Side-chain changes in a nanobody modelled against an HPt domain

The surface covered by this binder was a largely helical face of an HPt domain-containing protein from Eubacteriales, with charged, polar and hydrophobic side chains lying close together. The binder was a 113-residue nanobody, numbered sequentially along its chain, as was the target. Every structure and binding outcome here was computed, and none was measured.

The target sequence: MQRTDRAAFGISDFYEAVGGDLDEVIDRLEDLDMVKENLLDFSEDTAYAELTENLRKNDSKDAFRAAHTLKGICYTFGIGRLGDSAAAICEELRRGAFPTGEMTERLTKEYDLVIRAIGRLRDGR

The starting nanobody: QVQLVESGGGLVQPGRSLRLSCAASGYTIRRGRMAWYRQAPGKQRELVASILLNVFIDYADSVKGRFTISRDNGKNTVYLQMNSLKPEDTAVYYCNVGFSTYWGQGTQVTVSS

Modelled complex:
């Protein structure tokens, strides 16, 4: 009758899942409730969608801005893997080149990971 | 309910300055991201400036060195100081809080000789 007991999914579990560094985030921001609030809001952010749309339209200027915004948000909240994938795309666009299919695939994969982890954080499981 | 009220727009000559304000209610700006976007006729909305927890401030390349985003947490208000205005800065400027969740109605800035 007893189901497998499952620990609640908290902020520490979130950072483990996304490969981030919770201790550095605590040191930088000092308010974990505020961090959680902003992470939950992140799922409604449009920077990722703007990046992918502007890459599809070959709009390198607006793609660069979206990538730079996504990178900055990610590094501020300790989401370093997604941030690194956005930073790599930033560098290609700064050089006047467009990202490779491998780079955009990695971006999508890391973004999906973060969004799923945010969903678990919202639900507590 | 979150409300954002932009003010400070207007018609100015090139080279002049304007200061935009966005007063927030129902949202504590100290705890989140604030941004200014603009949209010129026939163009997509673009980020102008953002401020995130005073640890990340970002500007569009076209406004770097001329525009400054800041906030007054006591007044729960974010500002955009716009110096050396150019005709290409003409647009409706929108305040945004959160990560694209809440938007104001916008304030028109027109730079024309």
């Amino acid at each position: 009758m007893q189901r497998t007991d499952r620990a609640a999914f908290g902020i520490s579990d979130f950072y483990e899942a996304v490969g981030g560094d919770l201790d550095e985030v605590i040191d930088r921001l000092e308010d974990l409730d505020m961090v959680k609030e902003n992470l939950l809001d992140f799922s409604e952010d449009t920077a990722y969608a703007e990046l992918t749309e502007n890459l599809r339209k070959n709009d390198s200027k607006d793609a660069f801005r979206a990538a730079h915004t996504l990178k900055g948000i990610c590094y501020t909240f300790g989401i370093g893997r997604l941030g690194d994938s956005a930073a790599a795309i930033c560098e290609e666009l700064r050089r006047g080149a467009f990202p490779t299919g491998e780079m955009t695939e990695r971006l999508t994969k890391e973004y999906d990971l973060v969004i799923r982890a945010i969903g678990r954080l919202r639900d507590g499981r | 309910q979150v409300q954002l009220v932009e003010s400070g727009g207007g018609l100015v000559q090139p080279g002049r300055s304007l200061r935009l304000s966005c007063a927030a209610s129902g949202y504590t700006i100290r705890r989140g991201r604030m941004a200014w976007y603009r949209q010129a006729p026939g163009k997509q909305r673009e980020l102008v400036a953002s401020i995130l927890l005073n640890v990340f401030i970002d500007y569009a390349d076209s406004v770097k060195g001329r525009f400054t985003i800041s906030r007054d947490n006591g007044k729960n208000t974010v500002y955009l100081q716009m110096n050396s205005l150019k005709p290409e800065d003409t647009a409706v400027y929108y305040c945004n809080v959160g990560f694209s969740t809440y938007w104001g109605q916008g304030t028109q800035v027109t730079v024309s000789s």

Each design was made from, and compared with, the best one so far, which we call the template. Changes always refer to binder residues.

1. The changes were Arg31Lys in CDR1, Leu52Phe in CDR2 and Ser100Thr in CDR3, and the predicted hold on the target was looser. Neither this design nor the starting nanobody could be placed reliably on the target, so there were no contacts to explain the difference.

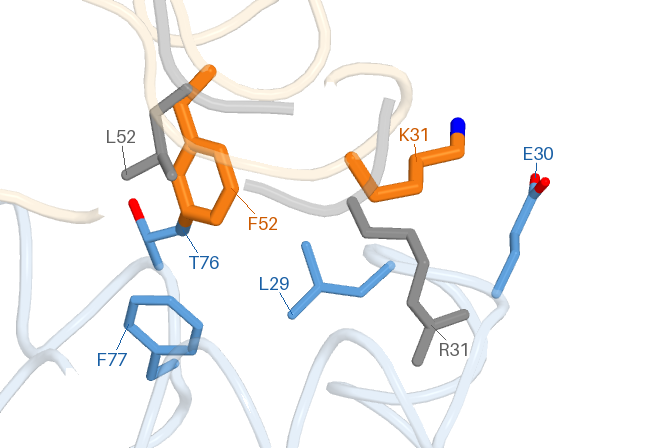
Arg31Lys and Leu52Phe near target Leu29, Glu30, Thr76 and Phe77, with the old binder laid onto the new pose; old side chains are gray, new ones orange and target residues blue. These views use one predicted model apiece and draw its polar contacts as dashes; a bond that most other predictions lack is treated as absent in the text.

2. Benchmarked against the template, the design with Ile29Val in CDR1 and Thr101Lys in CDR3 ranked far higher for predicted binding. A credible pose emerged, in which Lys101 formed a salt bridge with target Asp41 and lay against target Glu44, while Val29 made no lasting contact. A positive charge plausibly suited this acidic patch, although the two changes were not separated. This design became the template.

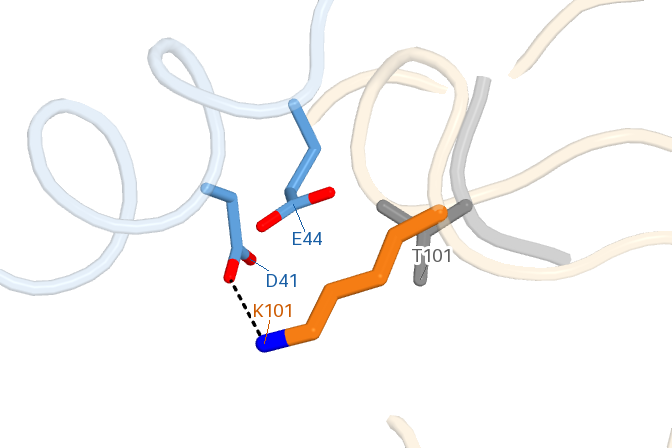
Thr101Lys beside target Asp41 and Glu44.

3. After Phe99Met and Lys101Asp, both in CDR3, predicted binding deteriorated sharply. In the template, Phe99 nestled among target Asn38, Asp41, Phe42, Asp45 and Ile73; the new design had no dependable pose. Losing that ring could have been costly, as could putting a negative charge where lysine had paired with target Asp41.

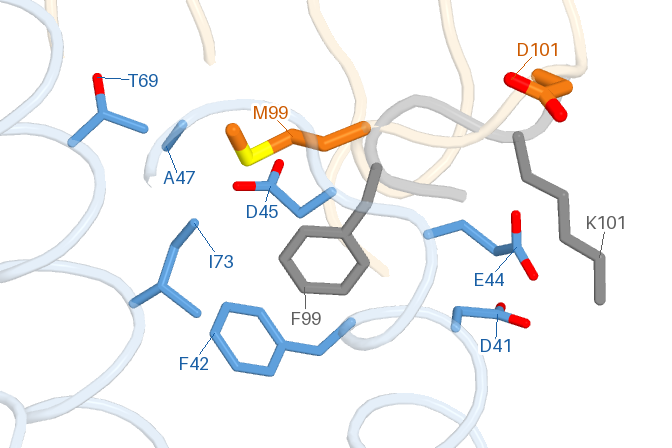
Phe99Met and Lys101Asp laid onto the earlier pose, near target Asp41, Phe42, Glu44, Asp45 and Ile73.

4. The computed call for Phe56Asp in CDR2, with Gly98Asn and Phe99Tyr in CDR3, was a large loss. Phe56 had rested on target His68 and Gly72, and Gly98 had just grazed target Asp41. All three replacements added polarity, and two added bulk in CDR3, but with the pose now uncertain we could not single out a cause.

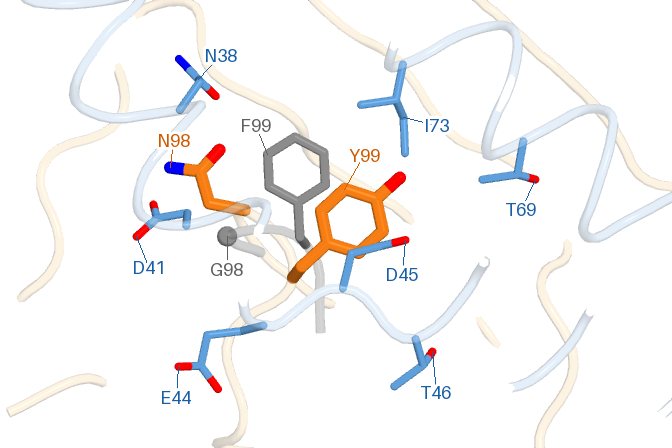
Phe99Tyr and Gly98Asn laid onto the earlier pose, near target Asn38, Asp41, Asp45 and Ile73.

5. Set against the template, Arg31Tyr in CDR1 was predicted to bind worse. Arginine had formed salt bridges with target Asp31 and Glu37. Tyrosine kept the contact with target Met34 and the backbone hydrogen bond to target Asn38, but could not replace the charge. That probably explained the loss, which a new contact between binder Phe56 and target Thr69 did not offset.

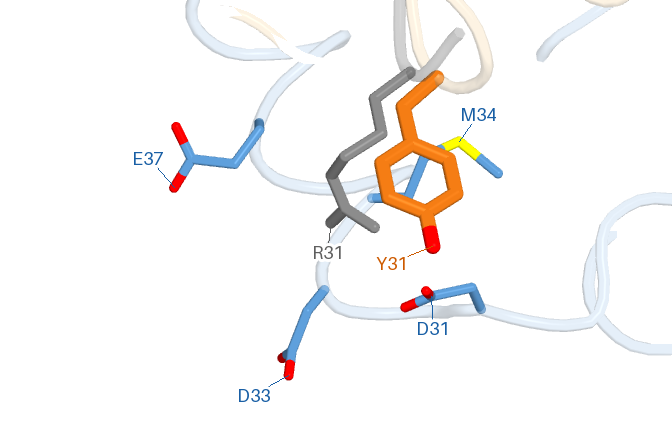
Arg31Tyr beside target Asp31, Asp33, Met34 and Glu37.

6. The binder with Gly32Ser in CDR1 was a much weaker predicted hit than the template. Both residues only brushed target Asn38, and binder Tyr27 even gained a hydrogen bond to target Asp41, so the contacts did not explain the result. Perhaps the loop needed a backbone shape that glycine adopts more easily.

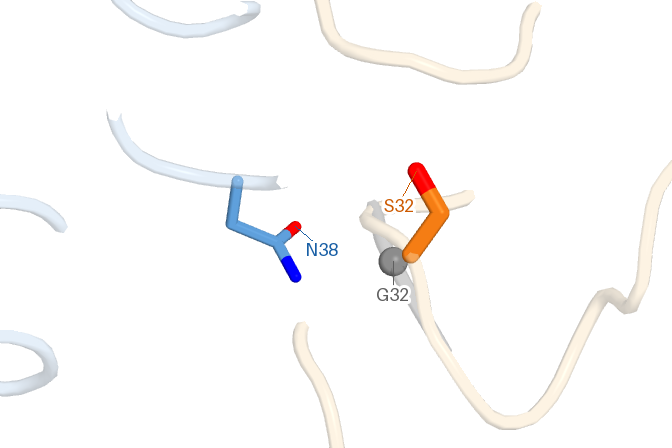
Gly32Ser beside target Asn38.

7. The changes were Arg33Val, Phe56Asn and Ser100Lys, one in each CDR, and the modelled hold was looser. Val33 settled against target Asn38, which arginine had only skimmed. Asn56 traded the ring's contacts for hydrogen bonds to target Thr76 and the Gly72 backbone. Lys100 reached target Glu50 for a salt bridge and still bonded to target Thr46, but lost serine's contacts with target Asp45 and the Thr46 backbone. Binder Asp58 also lost its salt bridge to target Arg65. The new polar contacts apparently did not repay what was given up.

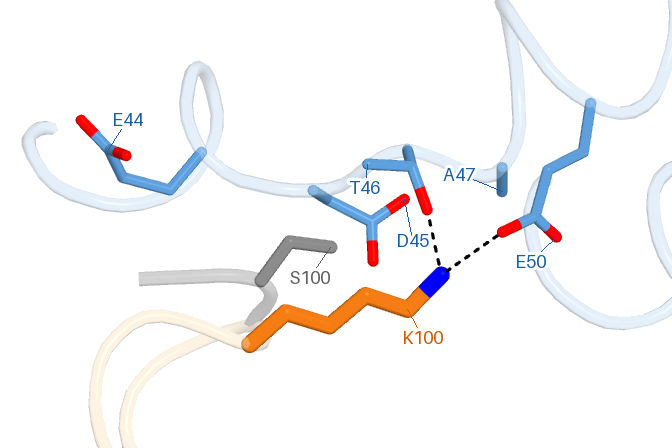
Ser100Lys among target Glu44, Asp45, Thr46, Ala47 and Glu50.

8. Compared with the template, the design carrying Arg33Tyr, Phe56Tyr and Lys101Ser ranked far lower for predicted binding. It found no reliable placement. Serine could not reproduce the salt bridge from Lys101 to target Asp41, which was one plausible cause. A ring at position 33, where arginine had lightly touched target Asn38, Thr69 and Ile73, might also have fitted poorly.

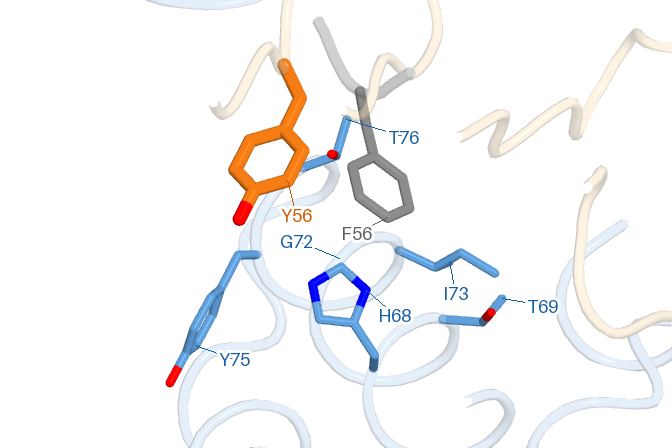
Phe56Tyr near target His68, Thr69, Gly72, Ile73, Tyr75 and Thr76.

9. Following Arg31Lys, Gly98Asp and Ser100Thr, expected binding deteriorated greatly, and the pose became uncertain. Lysine kept the charge at position 31, and threonine kept the hydroxyl with which Ser100 had bonded to target Thr46, though both altered the shape. Asp98 was the more drastic change, putting a carboxylate where glycine had approached target Asp41. Any of them could have contributed.

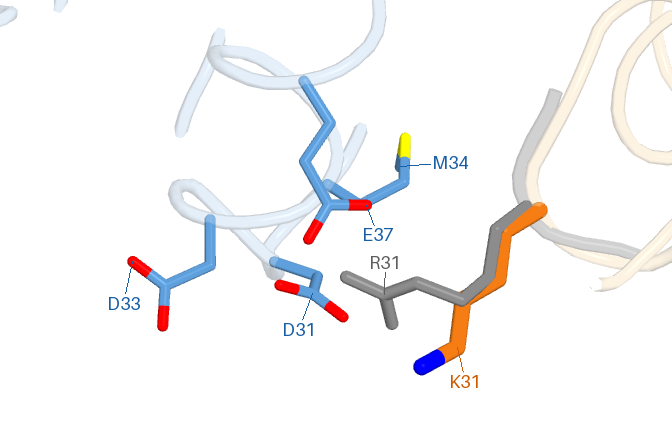
Arg31Lys laid onto the earlier pose, near target Asp31, Asp33, Met34 and Glu37.

10. For Val55Ala in CDR2 with Gly98Ser in CDR3, the predicted call was a large loss. The shorter Ala55 gave up valine's contact with target Thr76, while Ser98 gained a hydrogen bond to target Asp41. That bond evidently did not make up for the lost packing, the lost glycine, or both.

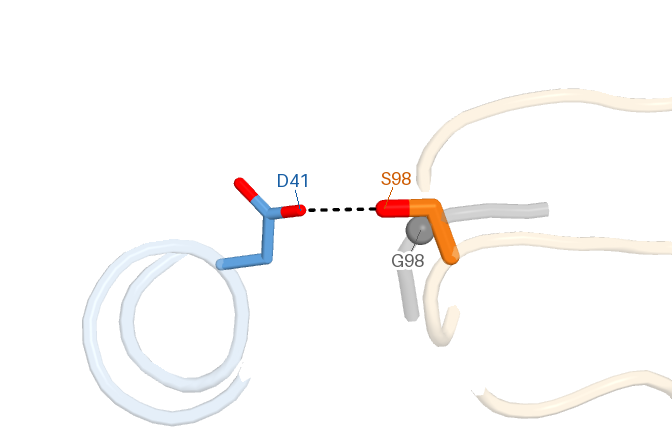
Gly98Ser beside target Asp41.

11. Relative to the template, Phe56Leu with Phe99Trp came out far worse in the prediction. Leu56 touched target Gly72 and Ile73 but left His68. Trp99 hydrogen-bonded to target Asn38, made a backbone bond with Asp45 and reached Phe77, yet lost target Phe42. Binder Arg33 gained a salt bridge to target Asp45, while binder Asp58 lost its links to target Arg65 and His68, and binder Leu52 left target Thr76. The altered shapes may have pulled CDR2 out of position.

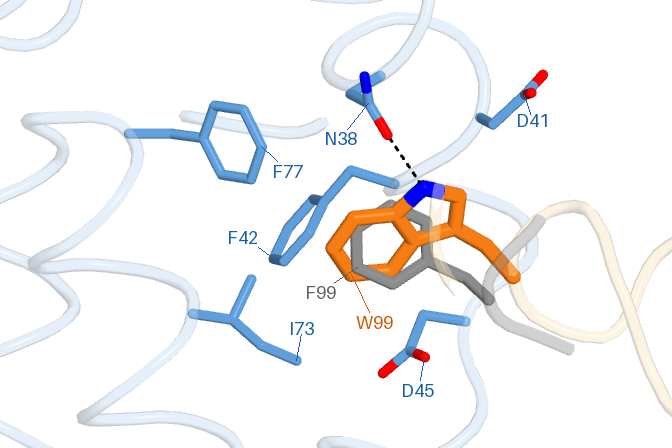
Trp99, from Phe99Trp, among target Asn38, Asp41, Phe42, Asp45, Ile73 and Phe77.

12. The binder with Arg30Ser in CDR1 was a stronger predicted hit than the template. Neither residue engaged the target consistently, and the only new contact was between binder Phe56 and target Thr69. The benefit was presumably indirect, perhaps through the way the loop sat. Ser30 was carried forward in the new template.

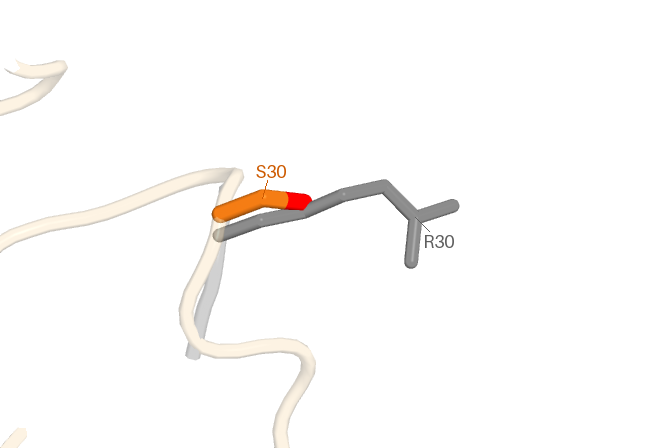
Arg30Ser, with no target residue close enough to be drawn.

13. The change was Phe56Tyr alone, and the predicted hold was neither tighter nor looser. Phenylalanine had lain across target His68, Thr69 and Gly72; tyrosine stayed on Gly72 and hydrogen-bonded to His68. Binder Leu53 gained target Leu29, while binder Val55 lost target Thr76. It looked like an even trade, and the template stayed as it was.

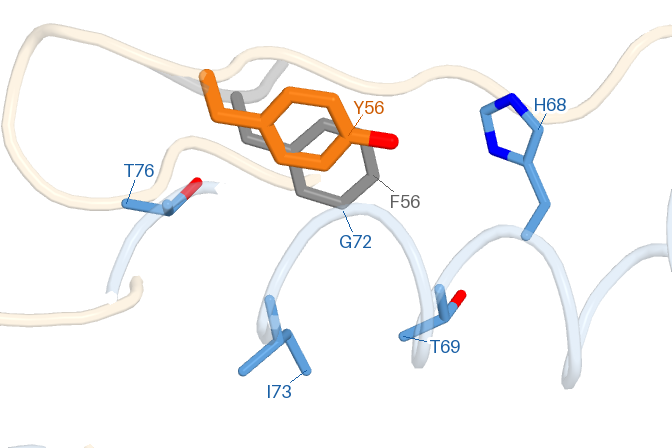
Phe56Tyr near target His68, Thr69, Gly72, Ile73 and Thr76.

14. Benchmarked against the template, Arg31Asp ranked lower for computed binding. Like tyrosine before it, aspartate kept the contact with target Met34 and the backbone bond to target Asn38, but lost the salt bridges to target Asp31 and Glu37. Two very different replacements thus pointed to the value of arginine's positive charge.

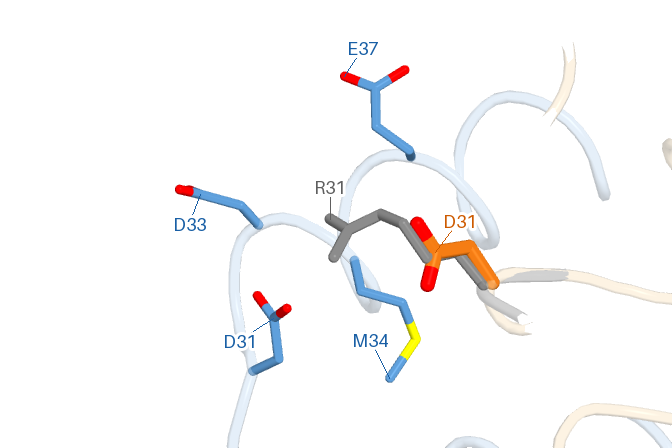
Arg31Asp beside target Asp31, Asp33, Met34 and Glu37.

15. With Leu52Pro in CDR2, modelled binding deteriorated steeply. Leucine had covered target Ile73, Thr76 and Phe77, whereas proline reached only Thr76. Binder Val55 and Phe56 also lost contacts, although binder Arg33 and Gln44 gained some. Proline probably both left hydrophobic surface uncovered and distorted the backbone of CDR2.

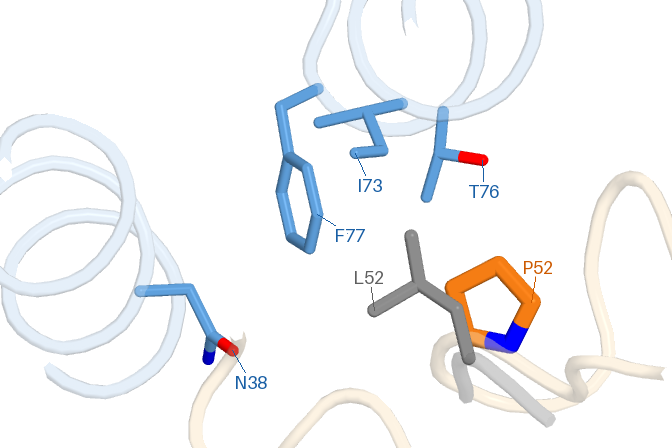
Leu52Pro near target Asn38, Ile73, Thr76 and Phe77.

16. The computed call for Met34Ile in CDR1, with Leu53Met and Phe56Tyr in CDR2, was a gain. Binder position 34 stayed out of the interface. Met53 kept leucine's contacts with target Met34 and Phe77 and added Val35 and Asn38, while Tyr56 lay on target Gly72 and Thr76. Framework Gln44 gained hydrogen bonds to target Asn54 and Asp59, though binder Asp58 lost its salt bridge and binder Leu52 and Val55 lost some packing. Fuller coverage of the hydrophobic patch may have helped, but no single change could be credited. All three entered the template.

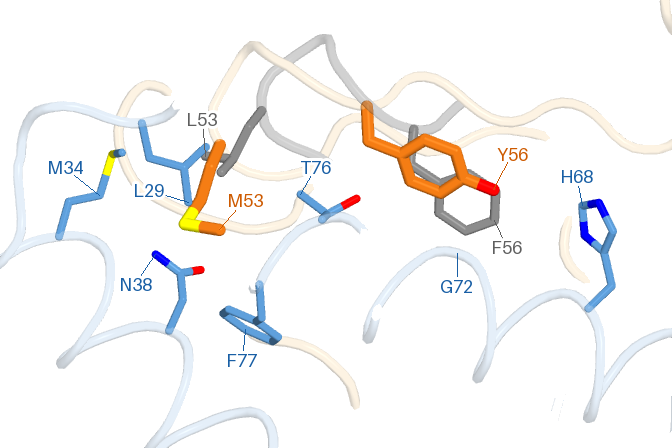
Leu53Met and Phe56Tyr near target Leu29, Met34, Asn38, His68, Gly72, Thr76 and Phe77.

17. Set beside the template, Met53Leu with Ile57Thr in CDR2 was predicted to be about equivalent. The restored leucine kept methionine's partners and also touched target Leu29 and Thr76, while neither residue at position 57 made lasting contact. This suggested that methionine itself had not been essential to the previous gain. The template was retained.

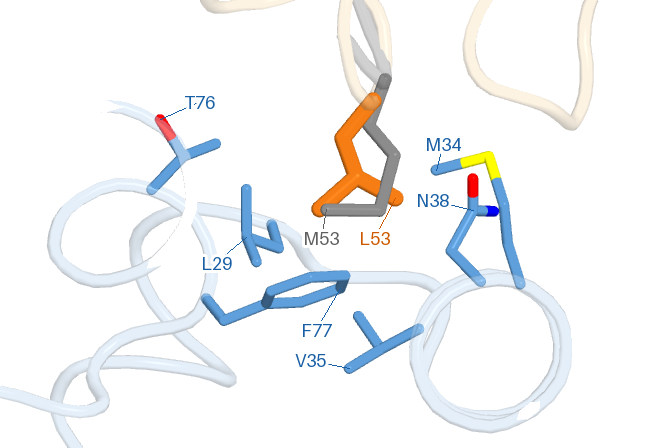
Met53Leu among target Leu29, Met34, Val35, Asn38, Thr76 and Phe77.

18. The binder with Gly98Glu was a far weaker predicted hit than the template. This change alone left it without a trustworthy pose. Repulsion from target Asp41 was possible, but designs with neutral residues here had also fared badly, so a need for glycine's small size or flexibility was the more general reading.

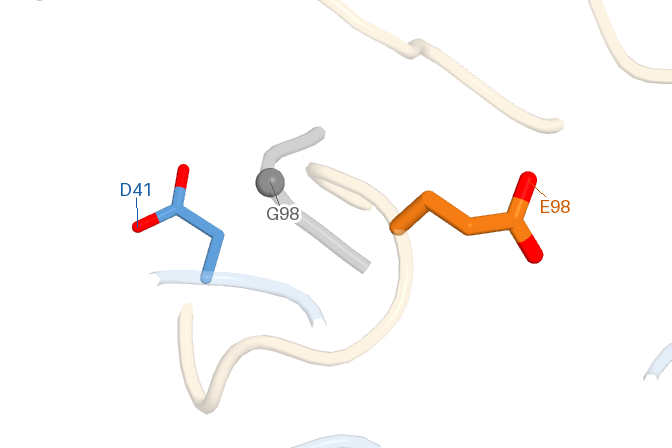
Gly98Glu laid onto the earlier pose, beside target Asp41.

19. The changes were Met53Val and Gly98Lys, and the expected hold was much looser. Val53 kept only target Met34, losing Val35, Asn38 and Phe77. Lys98 formed a salt bridge with target Asp41, but binder Lys101 lost its packing against that residue, and binder Ser100 lost a hydrogen bond to target Thr46. Valine may have been too short, and even a complementary charge at position 98 may have crowded CDR3.

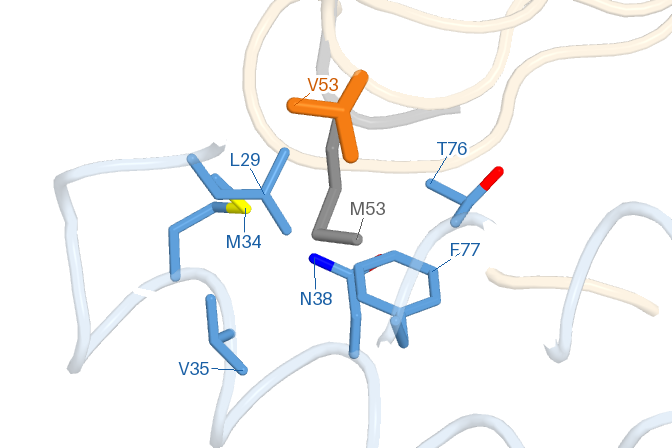
Met53Val near target Leu29, Met34, Val35, Asn38, Thr76 and Phe77.

The best design overall was design 16, which carried Ile29Val, Arg30Ser, Met34Ile, Leu53Met, Phe56Tyr and Thr101Lys. It had a confidently modelled interface and was predicted to bind far better than the start.

Its sequence: QVQLVESGGGLVQPGRSLRLSCAASGYTVSRGRIAWYRQAPGKQRELVASILMNVYIDYADSVKGRFTISRDNGKNTVYLQMNSLKPEDTAVYYCNVGFSKYWGQGTQVTVSS

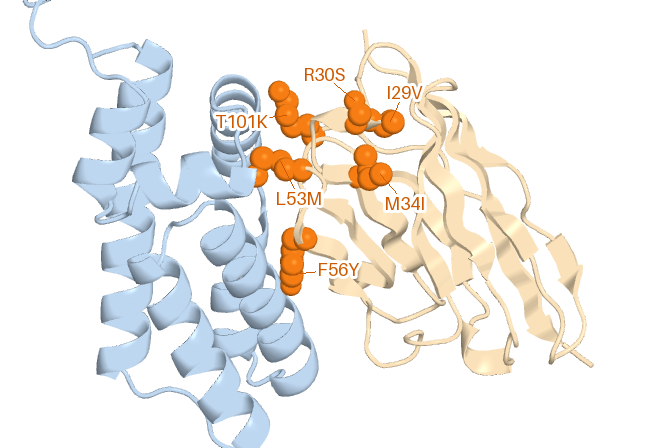
The whole final complex, with the target pale blue, the binder pale orange and the side chains that differ from the start as orange spheres.

So what did this target want? The predictions favored positive charges facing its acidic patches: binder Arg31 against target Asp31 and Glu37, and binder Lys101 against target Asp41. They favored Phe99 among target Asn38, Phe42, Ile73 and Phe77, with a small hydroxyl side chain, Ser100, bonding to target Asp45 and Thr46. The evidence for positions 99 to 101 came only from combined changes.

In CDR2, the predictions favored hydrophobic coverage: Leu52 on target Ile73 and Thr76, methionine or leucine at 53 on target Met34, Val35 and Phe77, and phenylalanine or tyrosine at 56 over target Gly72. Binder Val55 added a contact with target Leu29, and binder Asp58 a hydrogen bond to target His68. The framework took part too, with Gln44 bonding to target Asn54, Asp59 and Asp62, and Glu46 pairing with target Arg65, although these residues were never varied. Just off the interface, serine was preferred to arginine at binder position 30.

The predictions argued against replacing binder Gly32 or Gly98, putting proline at 52, or giving up the positive charge at 31 or 101. A new hydrogen bond or salt bridge was not enough to favor a design when it came at the cost of a glycine or of contacts already in place.